Client: The target is a methyltransferase from Eubacteriales, and the sequence may be one domain of it: MKKILIEVVCAATAKSYEFLLPAQMSVGVARKKIIEQIIAYEENEDLFQGTETILFCDMEQKEILNEKFTLEESGIYGGNRLILI
The binder is a nanobody, and the starting design is: QVQLQESGGGLVQAGGSLRLSCAASGIDYDILLMAWYRQTPGKQRERIAIIMRRRSEHYVDSVKGRFTISRDDAKNTMYLQMNSLIPEDTAVYYCNLFLLEKRRDGEFWGRGTQVTVSS

The two are predicted to dock like this:
């Protein structure tokens, strides 16, 4: 199983996090797991309270990722910077 | 010094329209995204619309079909066209942008403009 290392900037915490994820994982599943792991790491279940939709964007492509595509299909390679906003 | 200035707010009757503008100055690098937020008293600030450098747009459900975000990169200006306004749209509207820069990525905010929708 090919895994990729990605950096995720979280606007809510003003921090970056690194995740090692399968390249074939869908963007939607990755977004959900990353959010859950940030909440757990920060020990703050209210971290995203008041945000109706948390968007998952690629900082290099300057675009919102399509949740139905895999990370690989979305052009996400090792070293990409992504942002949750 | 990055500065954001909102304009176009005011009092409008329900069913009416307003167009908000946000002019950005002091911008030396690419703007990754621009967004509109609003805040009502006693509630947290809510992002209602966002536009990416590549022009993708996203709206919260409560404004879809009524509000349209746009950007003019030559003028570093963002707009929000608000149609079919309802009293629940009453809020202070803030513009927001995120810059990509090697030394300082960052989020910047305007001071806000009041929109009041009377029934």
């Amino acid at each position: 199983m090919k895994k990729i290392l990605i950096e995720v900037v979280c606007a809510a915490t003003a921090k970056s996090y690194e995740f090692l994820l399968p390249a074939q994982m869908s963007v939607g599943v990755a977004r959900k797991k990353i959010i859950e792991q940030i909440i757990a790491y920060e020990e703050n279940e209210d971290l995203f309270q008041g945000t109706e939709t948390i968007l998952f964007c690629d900082m290099e492509q300057k675009e919102i990722l399509n949740e139905k595509f895999t990370l690989e299909e979305s052009g996400i390679y090792g070293g990409n910077r992504l942002i949750l906003i | 010094q990055v500065q954001l200035q909102e304009s176009g707010g005011g009092l409008v009757q329900a069913g009416g329209s307003l167009r908000l503008s946000c002019a950005a100055s002091g911008i030396d690098y690419d703007i990754l995204l621009m967004a509109w937020y609003r805040q009502t008293p006693g509630k947290q600030r809510e992002r209602i619309a966002i536009i990416m450098r590549r022009r993708s747009e996203h709206y919260v459900d409560s404004v879809k079909g009524r509000f349209t975000i746009s950007r003019d990169d030559a003028k570093n200006t963002m707009y929000l066209q608000m149609n079919s306004l309802i009293p629940e749209d009453t809020a202070v509207y803030y513009c927001n942008l995120f810059l990509l820069e090697k030394r300082r990525d960052g989020e910047f905010w305007g001071r806000g403009t009041q929109v009041t929708v009377s029934s």
Residues are numbered sequentially along each chain, not by an antibody scheme. Every structure here is a model, and every verdict on binding is a prediction read from the modelled interface, not a measurement.

Client: The first round makes two substitutions in the binder, Leu32 to Asn in CDR1 and Arg54 to Trp in CDR2. Leu32 rests against the target's Met59, Lys62 and Ile83, and Arg54 lies along Lys62. Is predicted binding enhanced by this variant?

Consultant: No, it is predicted to be greatly diminished, so the starting design stays the template. The model finds no reliable placement for either new side chain. Polar Asn probably suits the greasy patch around Met59 and Ile83 less well than Leu, but the pair can't be separated here.

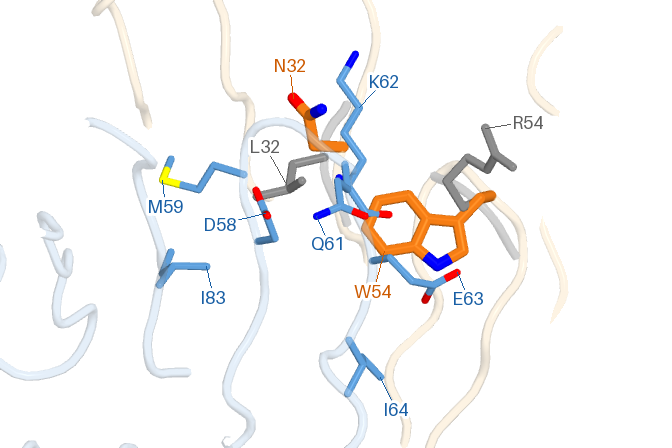
Leu32 to Asn and Arg54 to Trp, laid onto the earlier design's pose near Met59, Lys62 and Ile83, with old side chains gray, new ones orange and target residues blue. The close-ups each come from a single predicted structure, whose polar contacts are dashed; the text follows the consensus of the predictions, so the two can differ.

Client: The next round changes Arg54 alone, to Gly. The Arg side chain lies against the target's Lys62. Is this variant expected to keep, gain or lose binding?

Consultant: It is predicted to gain binding, by a large margin, and becomes the new template. Gly54 forms a backbone-to-backbone hydrogen bond with Lys62. Neighbouring Ser56 adds a backbone hydrogen bond to Glu63, and its side chain now bonds to the backbone of Ile64. A likely reason is that losing the Arg removes both bulk and a positive charge beside the positive Lys62.

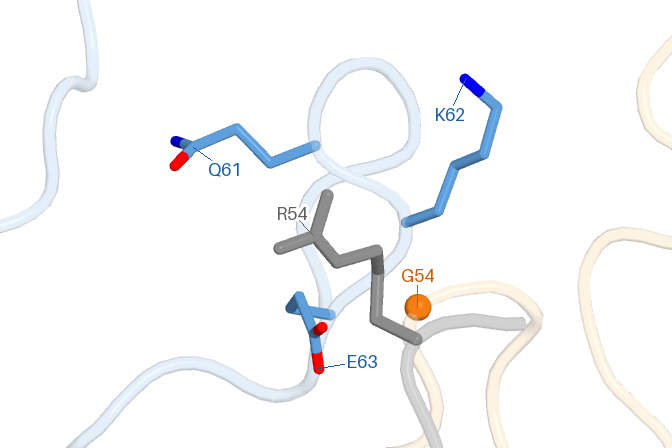
Arg54 to Gly, beside the target's Gln61, Lys62 and Glu63.

Client: Now three substitutions together: Gly54 back to Arg, Phe98 to Tyr and Arg104 to Gly, the last two in CDR3. Gly54 holds its backbone bond to Lys62, Phe98 sits against the target's Ile83, and Arg104 has no steady contact. How does this binder compare with the running best?

Consultant: It is predicted to bind worse, and the template stands. Arg54 lies along Lys62 again, and Ser56 loses its backbone bond to Glu63 and its contacts with Ile64. Tyr98 touches Met59 as well as Ile83. The return of Arg54 plausibly accounts for the loss, since it undoes the previous round's gains, but the other two changes aren't tested separately.

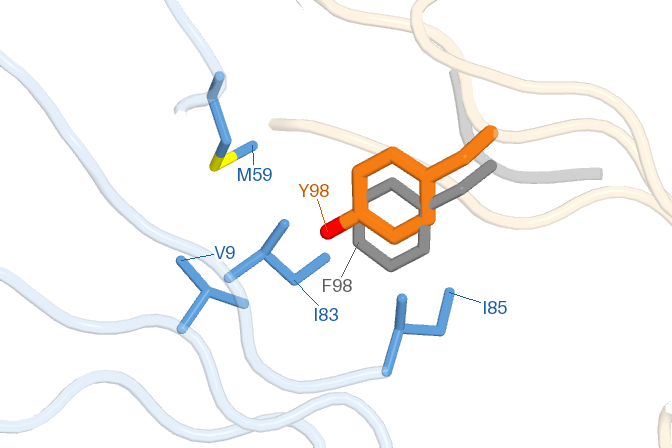
Phe98 to Tyr, near the target's Val9, Met59, Ile83 and Ile85.

Client: Leu32 to Arg, on its own. In the template, Leu32 rests on the target's Met59 and Lys62. Would you keep this variant or drop it?

Consultant: Drop it; binding is predicted to suffer badly. No dependable position emerges for Arg32. The inference is simple: a positive charge arrives next to the target's Lys62, which is also positive, and a greasy contact goes.

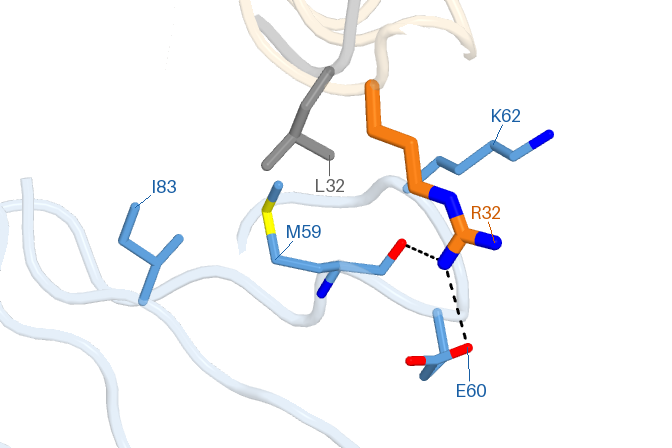
Leu32 to Arg, near the target's Met59, Glu60, Lys62 and Ile83.

Client: Leu33 to Trp in CDR1, with Phe98 to Leu in CDR3. Leu33 sits against the target's Ile85, and Phe98 against Ile83. What outcome is predicted for complex formation?

Consultant: Complex formation is predicted to be strongly disfavoured, so the template is unchanged. Trp33 reaches both Ile83 and Ile85, while Leu98 only grazes Ile83, and Ser56 loses its side-chain bond to the backbone of Ile64. Perhaps the large Trp crowds its neighbours, but the two substitutions arrive together and neither can be blamed alone.

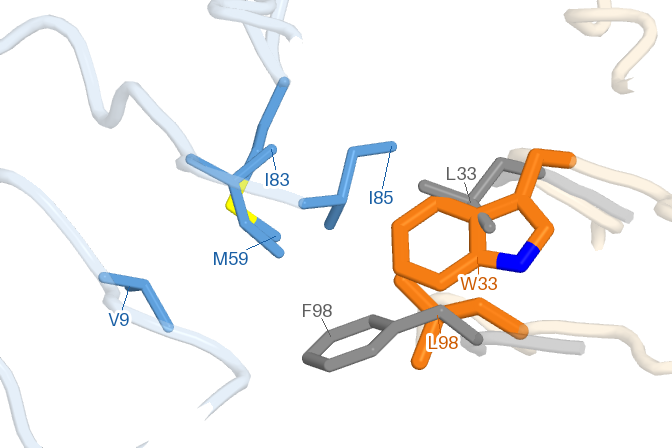
Leu33 to Trp and Phe98 to Leu, near the target's Val9, Met59, Ile83 and Ile85.

Client: Leu32 again, this time to Lys, giving up the same contacts with Met59 and Lys62. Is predicted binding enhanced?

Consultant: No, it is predicted to be much diminished, and the template stays. As with Arg, the new side chain can't be placed with confidence. Like charge against the target's Lys62 is again the likely problem.

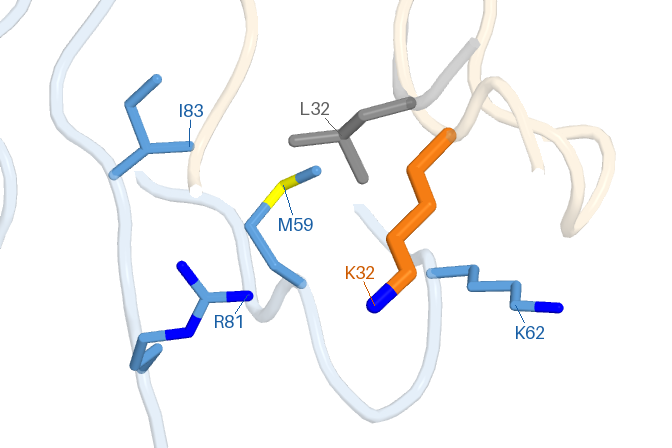
Leu32 to Lys, near the target's Met59, Lys62, Arg81 and Ile83.

Client: Ser56 to Leu, in CDR2. Ser56 bonds to the target's Glu63 through both backbone and side chain, and its side chain also bonds to the backbone of Ile64. Is the variant expected to keep, gain or lose binding?

Consultant: It is likely to lose binding, and by a wide margin; the template holds. Leu56 has no trustworthy modelled position. Its side chain can't form hydrogen bonds, which probably explains much of the loss.

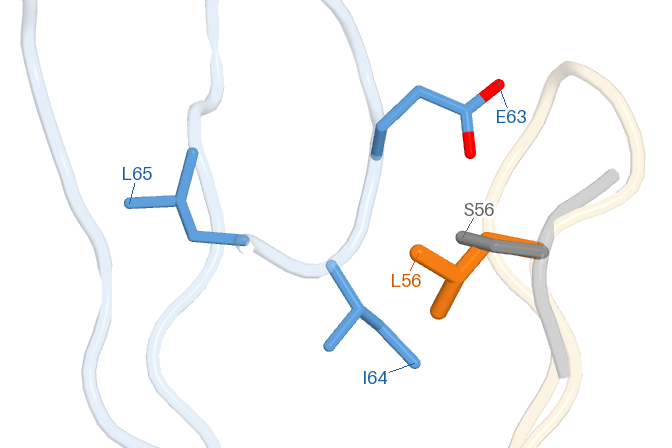
Ser56 to Leu, laid onto the earlier design's pose near the target's Glu63, Ile64 and Leu65.

Client: Leu33 to Glu, replacing the side chain that rests on the target's Ile85. How does it compare with the running best?

Consultant: It is predicted to bind worse, so the template remains. The modelled pose shifts: Glu33 merely brushes Lys62, Leu32 loses Met59 and Lys62, and Phe98 and Leu100 move onto Ile85. A charged side chain probably sits poorly beside a greasy isoleucine.

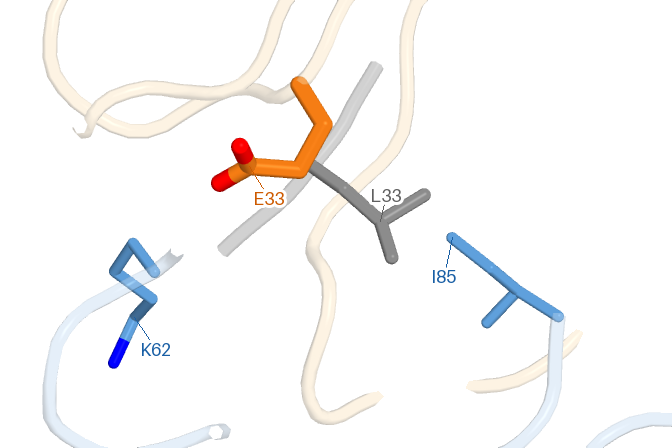
Leu33 to Glu, near the target's Lys62 and Ile85.

Client: Ile50 to Tyr, Ser56 to Trp and Arg104 to Ile. Ile50 sits against the target's Leu55, Ser56 makes its bonds to Glu63 and Ile64, and Arg104 has no steady contact. Keep or drop?

Consultant: Drop it; predicted binding falls sharply. None of the three new residues gets a convincing placement. Trp56 is far bulkier than Ser and may not fit beside Glu63, though the round can't separate it from the other two.

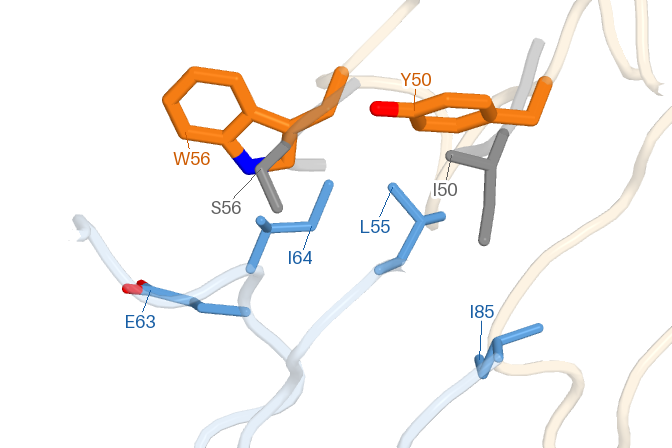
Ile50 to Tyr and Ser56 to Trp, near the target's Leu55, Glu63, Ile64 and Ile85.

Client: Leu32 to Tyr, Phe98 to Gln and Arg104 to Ser. Leu32 covers Met59 and Lys62, Phe98 covers Ile83, and Arg104 still touches nothing steadily. What is predicted for the complex?

Consultant: Its formation is predicted to be strongly disfavoured, and the template is kept. The model is unsure where all three side chains go. Polar Gln in place of Phe plausibly weakens the contact with Ile83, but the share of each change is unknown.

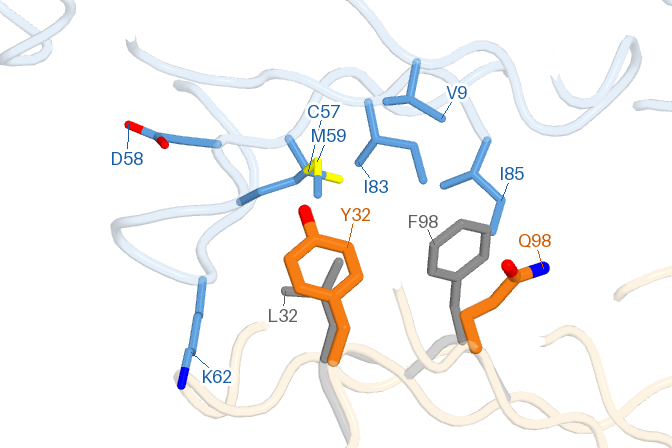
Leu32 to Tyr and Phe98 to Gln, near the target's Val9, Cys57, Asp58, Met59, Lys62, Ile83 and Ile85.

Client: Met52 to Phe, a single substitution in CDR2. Met52 touches the target's Cys57, Lys62, Glu63 and Ile64. Does it enhance predicted binding?

Consultant: No, binding is predicted to drop a great deal, and the template stays. Phe52 has no firm modelled position. Both residues are greasy, so shape is the likelier issue: a rigid aromatic ring may not fit where flexible Met does.

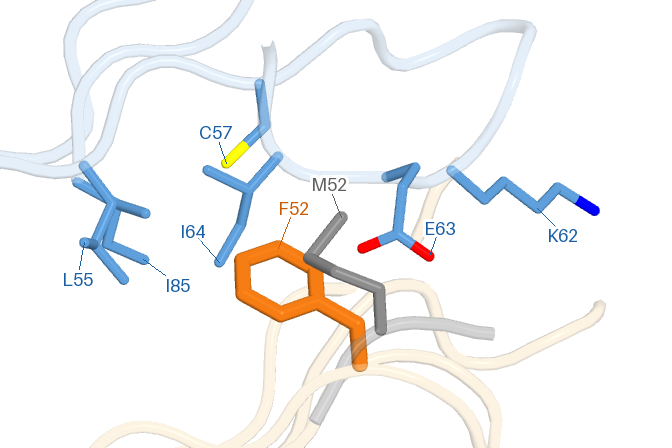
Met52 to Phe, near the target's Leu55, Cys57, Lys62, Glu63, Ile64 and Ile85.

Client: Gly54 to Ser and Ser56 to Asp. Gly54 has its backbone bond to the target's Lys62, and Ser56 its bonds to Glu63 and Ile64. Would you expect binding to be kept, gained or lost?

Consultant: Lost, by a large predicted margin, so the template carries on. Ser54 keeps the backbone bond and adds a side-chain bond to the backbone of Lys62. Asp56 still bonds to the backbone of Ile64, but it places a negative charge near the negative Glu63. That repulsion is the likelier cause, though the pair is untested apart.

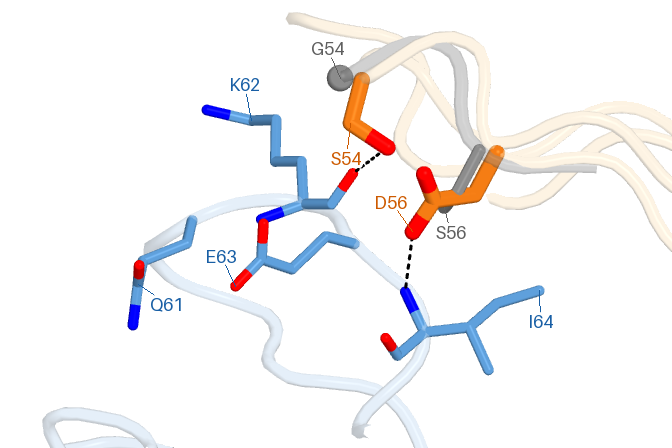
Gly54 to Ser and Ser56 to Asp, near the target's Gln61, Lys62, Glu63 and Ile64.

Client: Ile50 to Tyr, Gly54 to Arg and Arg104 to Met. These give up Ile50's contact with the target's Leu55 and Gly54's backbone bond to Lys62; Arg104 has no steady contact to lose. How does it compare?

Consultant: It is predicted to bind far worse, and the template is unchanged. No new residue is placed reliably. Restoring positive Arg54 beside Lys62 probably hurts, as it seems to earlier, but Tyr50 may contribute too.

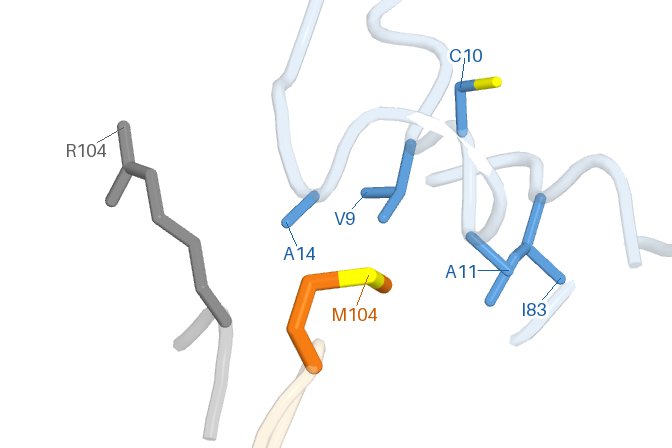
Arg104 to Met, near the target's Val9, Cys10, Ala11, Ala14 and Ile83.

Client: Asp28 to Thr in CDR1 and Glu57 to Ile in CDR2. Asp28 has no steady contact, and Glu57 only skims the target's Ile64. Keep or drop?

Consultant: Keep it; binding is predicted to improve, and this becomes the new template. Thr28 still touches nothing steadily, and Ile57 still only skims Ile64. Ile50 now reaches Ile85, but the contacts don't really explain the gain or say which substitution brings it.

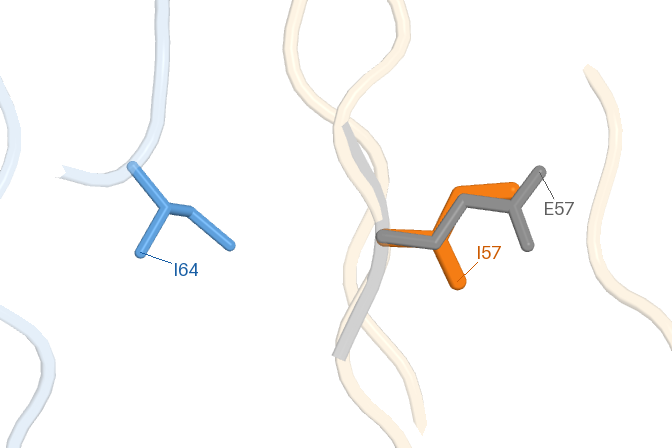
Glu57 to Ile, near the target's Ile64.

Client: Ile31 to Val in CDR1, with Phe98 to Leu. Ile31 has no steady contact, while Phe98 now covers the target's Ala11, Ile83 and Ile85. What is predicted for complex formation?

Consultant: It is predicted to be disfavoured, and the template stays. Asp30 regains a salt bridge with Lys62, but Leu98 has only a glancing touch on Ile83, and Leu33 and Ile50 both lose Ile85. The smaller, non-aromatic Leu98 probably covers less of this patch, although Val31 changes alongside it.

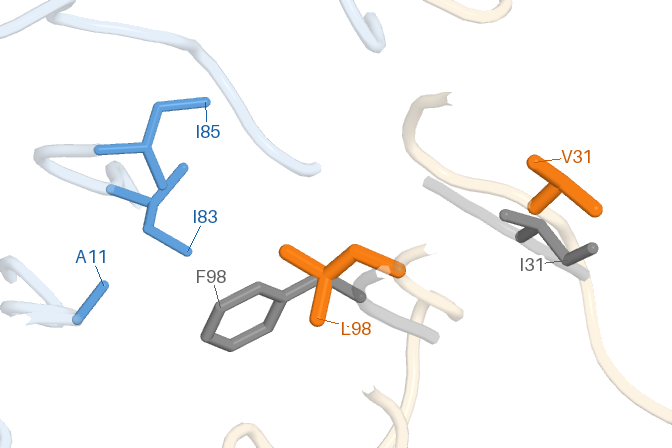
Ile31 to Val and Phe98 to Leu, near the target's Ala11, Ile83 and Ile85.

Client: Leu32 to Phe, Ile50 to Ala and Arg104 to Lys. Leu32 touches the target's Met59 and Lys62, Ile50 touches Ile85, and Arg104 has no steady contact. Is predicted binding enhanced?

Consultant: No, it is strongly diminished in the prediction, so the template holds. Phe32 touches more of the target, including Cys57, Ile83 and Ile85, and Lys104 reaches Ala14, yet Ala50 hardly meets Leu55. Small Ala probably leaves greasy surface uncovered, but no single change can be blamed.

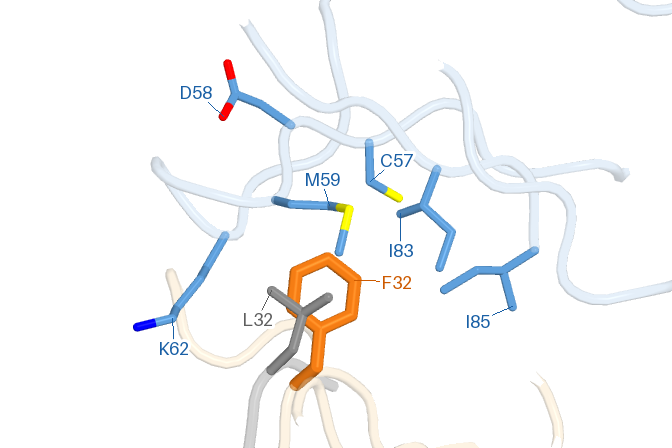
Leu32 to Phe, near the target's Cys57, Asp58, Met59, Lys62, Ile83 and Ile85.

Client: Ile31 to Val again, now with Arg55 to Gly in CDR2. Ile31 has no steady contact, and Arg55 only grazes the target's Glu63. Is binding expected to be kept, gained or lost?

Consultant: Likely kept, at about the same predicted level; the template isn't replaced. Gly55 makes a backbone hydrogen bond to Glu63 and Asp30 a salt bridge with Lys62, while Ile50 loses Ile85 and Ser56 loses its bond to the backbone of Ile64. Gains and losses plausibly offset each other.

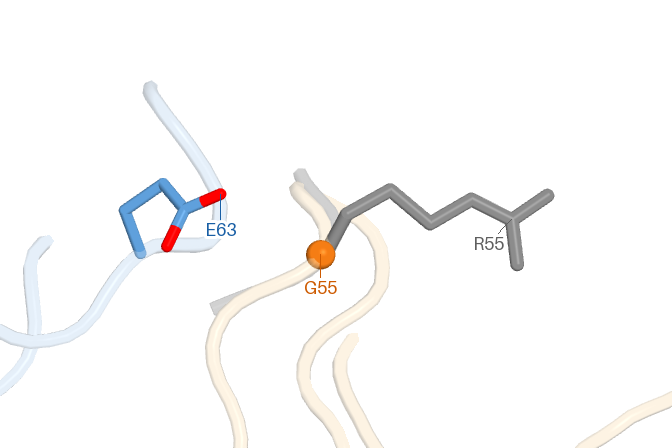
Arg55 to Gly, near the target's Glu63.

Client: Arg55 to Gly once more, with Arg104 to Gly and Asp105 to Val in CDR3. Arg55 grazes Glu63; Arg104 and Asp105 have no steady contact in this template. How does the variant compare?

Consultant: It is predicted to bind better, and it becomes the template. Val105 settles against the target's Met59 and Ile83, Asp30 pairs with Lys62, and Leu32 regains Ile83. Exchanging a charged side chain for a greasy one beside Met59 and Ile83 is a plausible reason, but the three substitutions aren't separated.

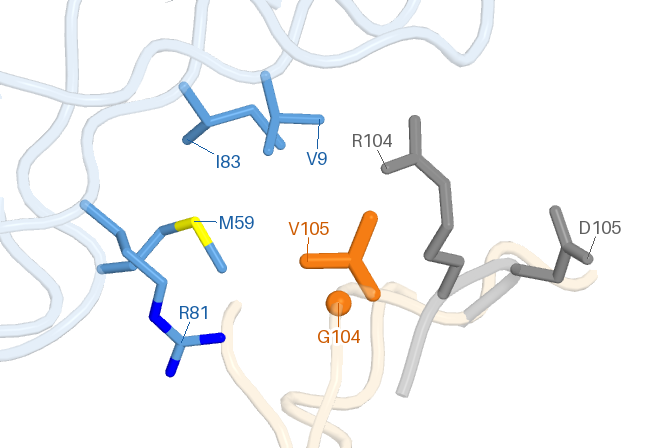
Arg104 to Gly and Asp105 to Val, with the old binder laid onto the new pose near the target's Val9, Met59, Arg81 and Ile83.

Client: Leu33 to Ile, alone. Leu33 rests on the target's Ile85. Would you keep it or drop it?

Consultant: Either way; predicted binding hardly shifts, and the template stays as it is. Ile33 touches Ile83 as well as Ile85, but Leu32 and Phe98 both lose Ile83. The two side chains are similar in size and greasiness, which fits the level result.

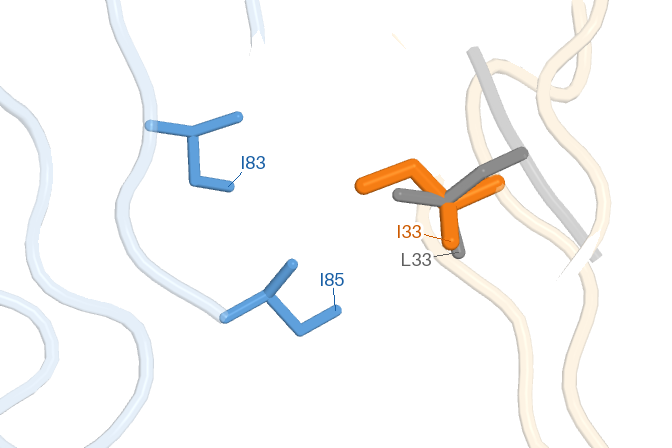
Leu33 to Ile, near the target's Ile83 and Ile85.

Client: Which design is the overall best, and what does it teach about this target?

Consultant: The best is the current template, with Asp28 to Thr, Arg54 to Gly, Arg55 to Gly, Glu57 to Ile, Arg104 to Gly and Asp105 to Val. It is predicted to bind far better than the start. The final design is: QVQLQESGGGLVQAGGSLRLSCAASGITYDILLMAWYRQTPGKQRERIAIIMRGGSIHYVDSVKGRFTISRDDAKNTMYLQMNSLIPEDTAVYYCNLFLLEKRGVGEFWGRGTQVTVSS

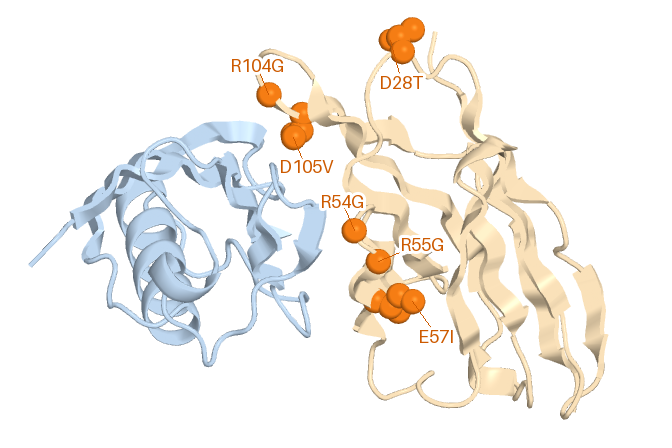
The whole final complex, with the target pale blue, the binder pale orange and the side chains that differ from the start as orange spheres.

Consultant: The predictions favor a greasy surface over the target's Met59, Ile83 and Ile85, bordered by precise polar contacts at Lys62 and Glu63. Position 32 wants Leu: Arg and Lys each fail alone, and Asn, Tyr and Phe fail in company. Position 33 takes Leu or Ile about equally, but not Glu; Trp fails only alongside another change. Met52 is best left alone, since Phe costs a great deal. Ile50 and Phe98 look worth keeping, though their replacements are never tested singly.

At position 54, Gly is the clearest gain, and bulk or positive charge beside Lys62 is best avoided. Ser56 should stay small and able to hydrogen-bond: Leu fails alone, and Trp and Asp fail in combinations. Asp30 can pair with Lys62, a sensible match of opposite charges. Val105 beside Met59 and Ile83 looks favorable, but its gain is shared with Gly55 and Gly104, just as Thr28 and Ile57 share theirs.